A phenylalanine on a helix is the most distinctive feature of this site, set directly after the serine that, in acyl carrier proteins, typically carries the phosphopantetheine arm. The target is the acyl carrier protein from a Rhodospirillaceae bacterium, possibly a single domain of it, and the binder is a nanobody of 123 residues. Every structure and every verdict on binding given here is computed; none comes from an experiment.

Target sequence: MTPTETISVMSLKKLTDLFRETFEDESLVLRPDLTARDVEKWDSFNHISLVIGIETIFDITLTTKEISAMGNVGDLIACLQGKDIDIAWGKDRF

Starting nanobody: QVQLQESGGGLVQAGGSLRLSCAASGQTSSIAVTGWFRQAPGKEREFVALIIRRDGSTYYADSVQGRFTISRDNAETTVYLQMNSLKPEDTAVYYCAARVFELGGGFRLSLYWGQGTQVTVSS

Residues are numbered sequentially along each chain as shown, not by an antibody scheme. The phenylalanine is F45 of the target. Around it lie S44, I48, S49 and I52, mostly nonpolar; G53, T56 and I57 extend the surface on one side, and L18, E21 and T22 line a neighboring helix. In the starting model, the nanobody meets F45 with V33 of CDR1, F37 and F47 of the framework, L50 of CDR2, and R99 and L111 of CDR3. R99 also hydrogen-bonds through its side chain to N46, S49 and the backbone of T22. The rest of CDR3 reaches toward E21, T56 and I57. Each variant below is compared with the parent, meaning the best design at that point.

The first variant carries F107L, in CDR3. In the parent, the binder's F107 rests against I57 of the target. Predicted binding is improved, and L107 enters the parent. The leucine touches G53 and T56 as well as I57, while the neighboring L109 gains contact with L18 and a backbone hydrogen bond to E21. A plausible reason is that a smaller, aliphatic side chain fits this nonpolar patch more closely than an aromatic ring.

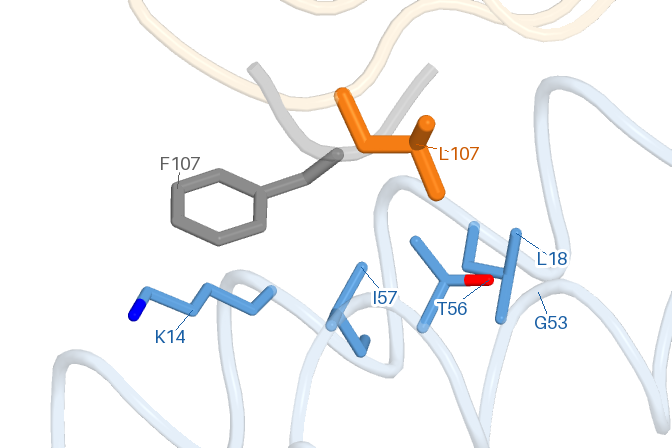
Close-up of F107L, with the old side chain in gray, the new one in orange and target residues K14, L18, G53, T56 and I57 in blue. These views use one predicted model apiece and draw its polar contacts as dashes; the description keeps to bonds found in a majority of the models.

Next comes V33A, in CDR1. V33 of the binder lies against F45, at the middle of the site. Here predicted binding is greatly reduced, and V33 stays. A33 makes only slight contact with F45 and I52, and L107 loses its contact with G53, although F101 gains T56 and L109 gains E21. Alanine probably offers too little nonpolar surface to cover the phenylalanine.

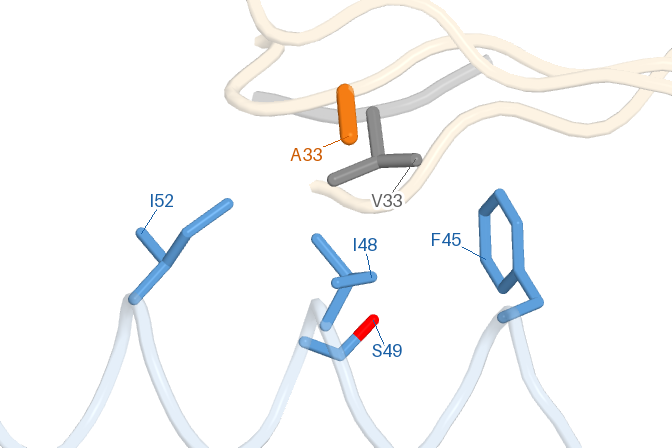
Close-up of V33A beside target residues F45, I48, S49 and I52.

A double variant, T34R + L107P, joins a CDR1 change to a CDR3 change. T34 only grazes F45, whereas L107 contacts G53, T56 and I57. The parent is kept, since predicted binding is reduced. R34 still only grazes F45, and P107 has no lasting contact with the target. F101 trades I52 and G53 for T56, and L109 moves from T22 to G53. Losing the leucine's nonpolar contacts is the likelier cause, but the two changes are not separated.

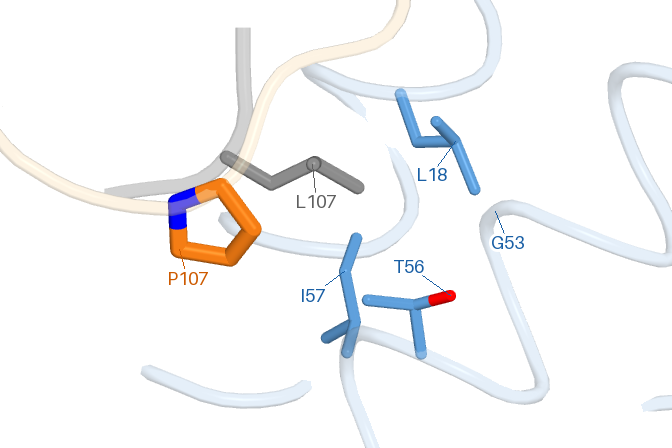
Close-up of L107P, from the variant T34R + L107P, with target residues L18, G53, T56 and I57.

R108L alters the CDR3 residue that forms a salt bridge with E21 of the target. This variant, too, has reduced predicted binding, and R108 remains in the parent. L108 lies against L18 and E21, so contact is kept but the charge pairing is gone. Elsewhere, R99 loses its hydrogen bond to S49, and F101 and L107 both lose G53. A likely factor is that a nonpolar leucine is a poor partner for the charged glutamate.

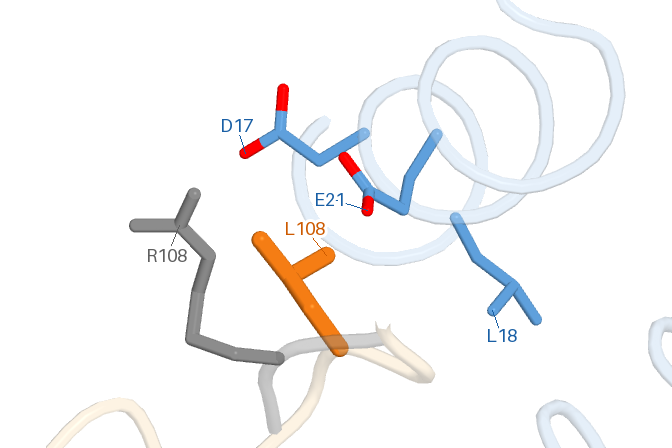
Close-up of R108L, with target residues D17, L18 and E21.

One position further along CDR3, the variant L109V shortens a side chain that touches L18 and T22, on a residue whose backbone hydrogen-bonds to E21. Predicted binding is improved, and the parent now has V109. The backbone hydrogen bond survives and the valine touches E21, but the contacts with L18 and T22 disappear. On contacts alone this looks like a loss, so they do not explain the gain.

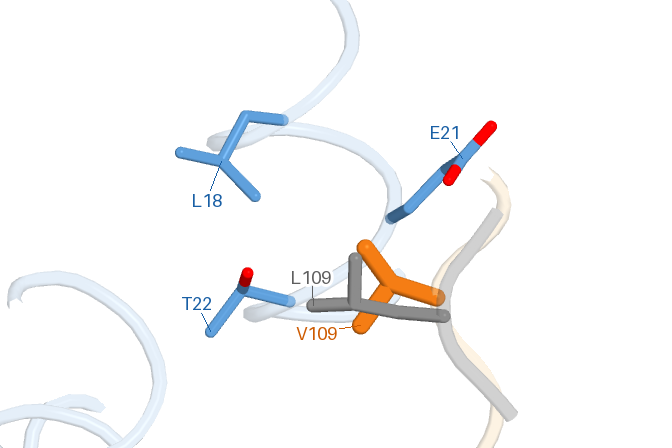
Close-up of L109V, with target residues L18, E21 and T22.

L107V + R108S changes two adjacent CDR3 residues. In this parent, L107 contacts G53 and I57, and R108 lies only loosely near E21. The result is reduced predicted binding, so neither change is kept. V107 holds on to I57 but leaves G53 for K14, D17 and L18, and S108 is no closer to E21 than the arginine was. The shift may cost something because it sets a nonpolar valine beside two charged residues, though the share of each change is unknown.

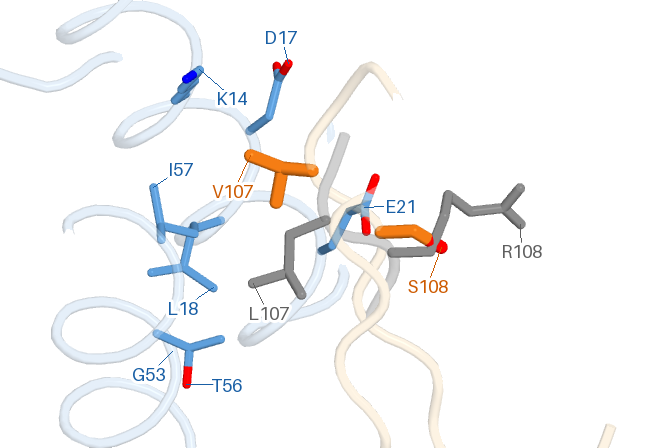
Close-up of L107V + R108S, with target residues K14, D17, L18, E21, G53, T56 and I57.

In CDR1, T34F + G35A enlarges two neighbors that each make only slight contact with F45. Predicted binding is reduced, and T34 and G35 both stay. F34 has no lasting contact with the target. A35 does press against F45, and L107 gains L18, but the side chain of R99 loses its hydrogen bond to the backbone of T22. That lost polar contact may outweigh the small nonpolar gain; which of the two changes causes it cannot be told.

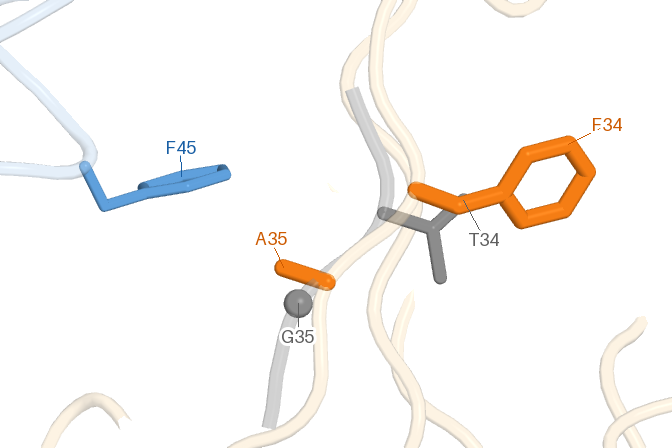
Close-up of T34F + G35A, with target residue F45.

The variant R53S replaces a CDR2 arginine that has no lasting contact with the target. Predicted binding is unchanged, and the parent keeps R53. S53 has no lasting contact either, which fits a position that takes no direct part in the interface.

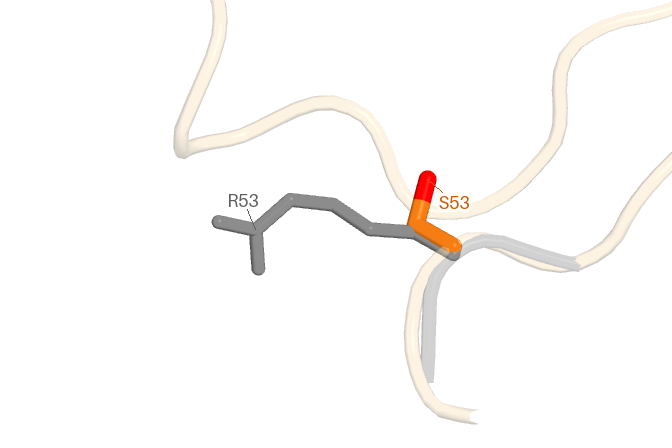
Close-up of R53S, where no target residue is close enough to be drawn.

L50Y concerns another CDR2 residue, this one in the thick of the site: L50 lies against F45 and I48. With tyrosine there, predicted binding is about the same, and the parent is not replaced. Y50 keeps both contacts and adds S44, while V33 gains I48. Tyrosine's aromatic ring can probably cover the same nonpolar surface, yet the extra contacts bring no predicted benefit.

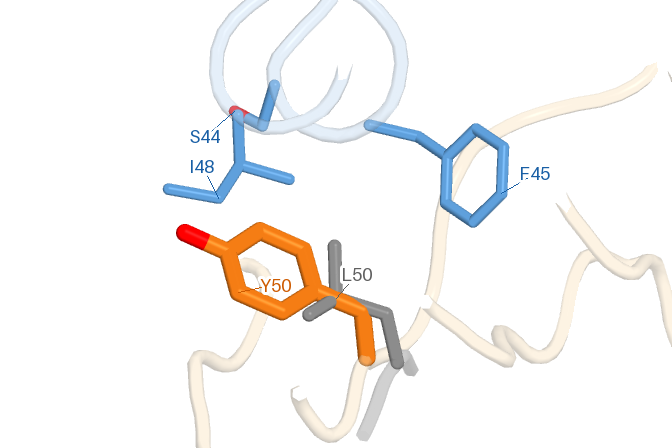
Close-up of L50Y, with target residues S44, F45 and I48.

A32V + V33L enlarges two neighbors in CDR1. A32 only brushes I52, and V33 contacts F45. Predicted binding is improved, and both changes pass into the parent. L33 now reaches I48 and S49 as well as F45, whereas V32 has no lasting contact with the target and V109 no longer touches the side of E21. The larger nonpolar surface at position 33 is the likely source of the gain, but V32 was not tested alone and may contribute.

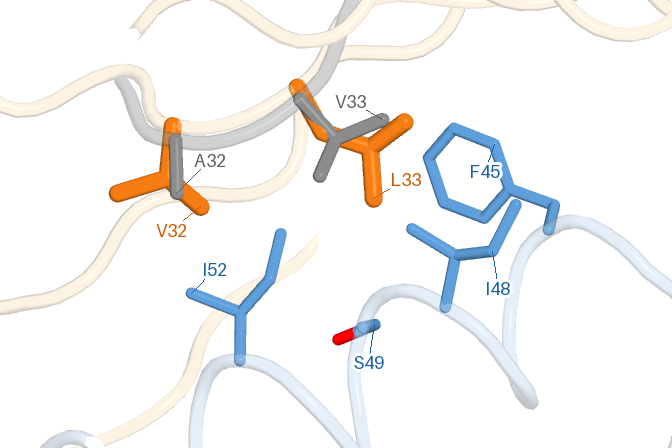
Close-up of A32V + V33L, with target residues F45, I48, S49 and I52.

The variant G35L places a large side chain where glycine makes only slight contact with F45. Predicted binding is greatly reduced, so G35 is retained. L35 does lie against F45, L33 gains I52 and V109 regains E21. Against that, F47 loses S44, and R99 again loses its hydrogen bond to the backbone of T22. The bulk at position 35 probably disturbs its neighbors by more than its own contact repays.

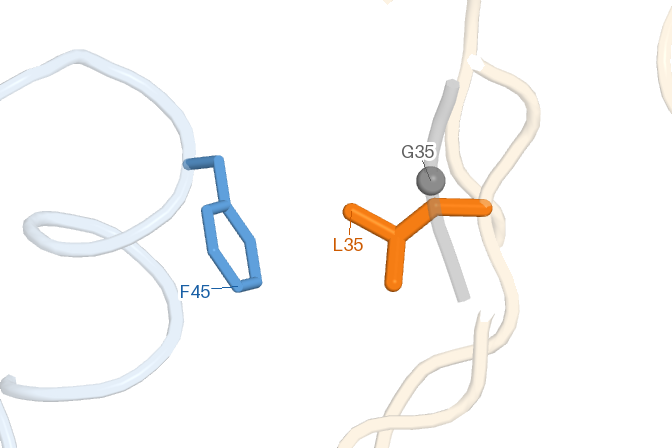
Close-up of G35L, with target residue F45.

L50M + L107E pairs a CDR2 change with one in CDR3. L50 contacts F45 and I48; L107 contacts G53, T56 and I57. Together they leave predicted binding reduced, and the parent keeps both leucines. M50 holds F45 and I48 and adds S44, but E107 comes only lightly near E21 and I57. V32 gains I52 and F101 gains T56. The likelier culprit is the glutamate, a negative charge on a nonpolar patch and close to the acidic E21, though methionine's effect is not isolated.

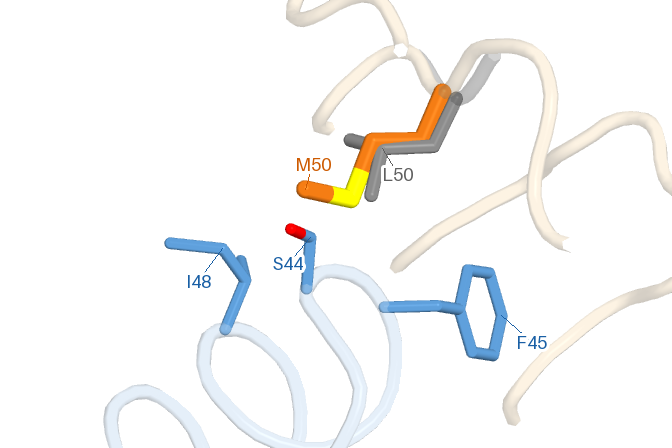
Close-up of L50M, from the variant L50M + L107E, with target residues S44, F45 and I48.

In Y59N, a CDR2 tyrosine that rests against I48 gives way to a smaller, polar side chain. Predicted binding is essentially unchanged, and Y59 stays in the parent. N59 still touches I48, so the aromatic ring appears not to be essential at this place.

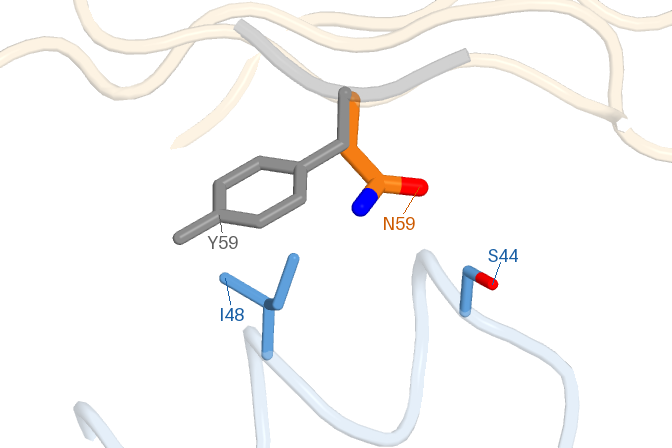
Close-up of Y59N, with target residues S44 and I48.

G35T returns to the CDR1 glycine that sits loosely by F45, this time with a branched, polar residue. The variant has greatly reduced predicted binding and is not carried forward. T35 touches F45, F101 gains T56 and V109 gains E21. F47, however, loses both S44 and F45, and R99 loses its hydrogen bond to the backbone of T22. As with leucine, added size at position 35 seems to displace established contacts.

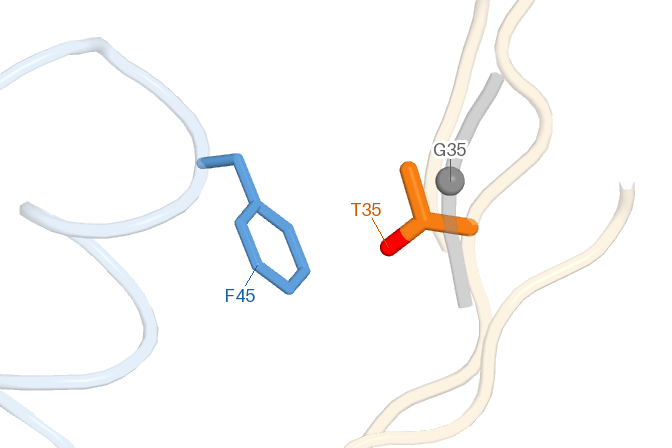
Close-up of G35T, with target residue F45.

L33R puts a charged side chain in place of the CDR1 leucine that contacts F45, I48 and S49. Predicted binding is greatly reduced, and L33 is kept. The model does not settle on a reliable placement of this variant, so its contacts cannot be read. A positive charge facing a largely nonpolar surface is the probable problem.

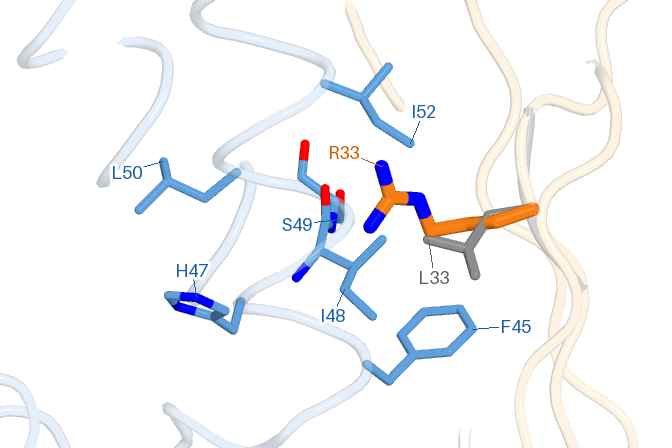
Close-up of L33R laid onto the parent's pose, with target residues F45, H47, I48, S49, L50 and I52.

R108H again concerns the arginine that forms a salt bridge with E21. Predicted binding is unchanged, and R108 stays. H108 lies only lightly against E21, and the salt bridge is gone. Histidine is still polar and can carry some positive charge, which may be why it is tolerated where leucine is not.

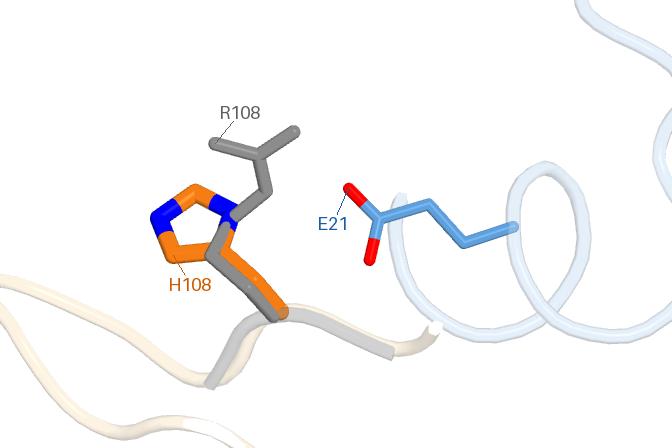
Close-up of R108H, with target residue E21.

The best design is therefore the parent carrying A32V + V33L + F107L + L109V, and its predicted binding is far better than that of the starting nanobody.

Final nanobody: QVQLQESGGGLVQAGGSLRLSCAASGQTSSIVLTGWFRQAPGKEREFVALIIRRDGSTYYADSVQGRFTISRDNAETTVYLQMNSLKPEDTAVYYCAARVFELGGGLRVSLYWGQGTQVTVSS

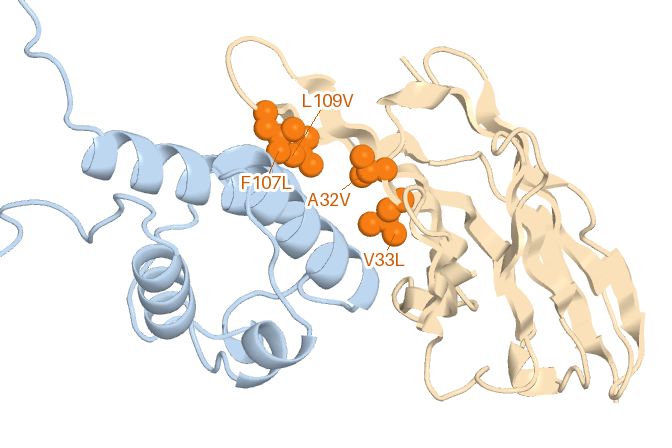
The whole final complex, with the target in pale blue, the nanobody in pale orange and the side chains that differ from the start shown as orange spheres.

What this target wants, as far as the predictions show, is a nonpolar cover over F45 and I48 with polar contacts at its edge. Position 33 carries much of that cover. The predictions favor a sizable aliphatic side chain there: alanine and arginine both do badly, and leucine does well, though it was tested only together with V32. Position 50 also faces F45 and I48, and leucine and tyrosine serve about equally. Position 35 is best left as glycine. Leucine and threonine there are strongly disfavored, and alanine fares poorly in company with F34; all three variants lose the hydrogen bond from R99 to the backbone of T22. That recurring loss suggests R99 is worth protecting, although it was never changed itself.

In CDR3, position 107 faces G53, T56 and I57, and leucine is favored over phenylalanine. Proline, valine and glutamate each appear in weaker variants, but always beside a second change, so the case against them is less certain. At 109, valine is favored over leucine for reasons the contacts do not show. Position 108 faces E21 and suits a polar or positively charged side chain; arginine and histidine are predicted to be equivalent, so the salt bridge seems dispensable, while leucine is best avoided. Positions 53 and 59 tolerate the changes tried and offer room for adjustment. F37, F47, I52 and L111 of the binder also touch the F45 and I48 surface, and R54 forms a salt bridge with E55, but none of these was varied, so their importance remains an inference from contact alone.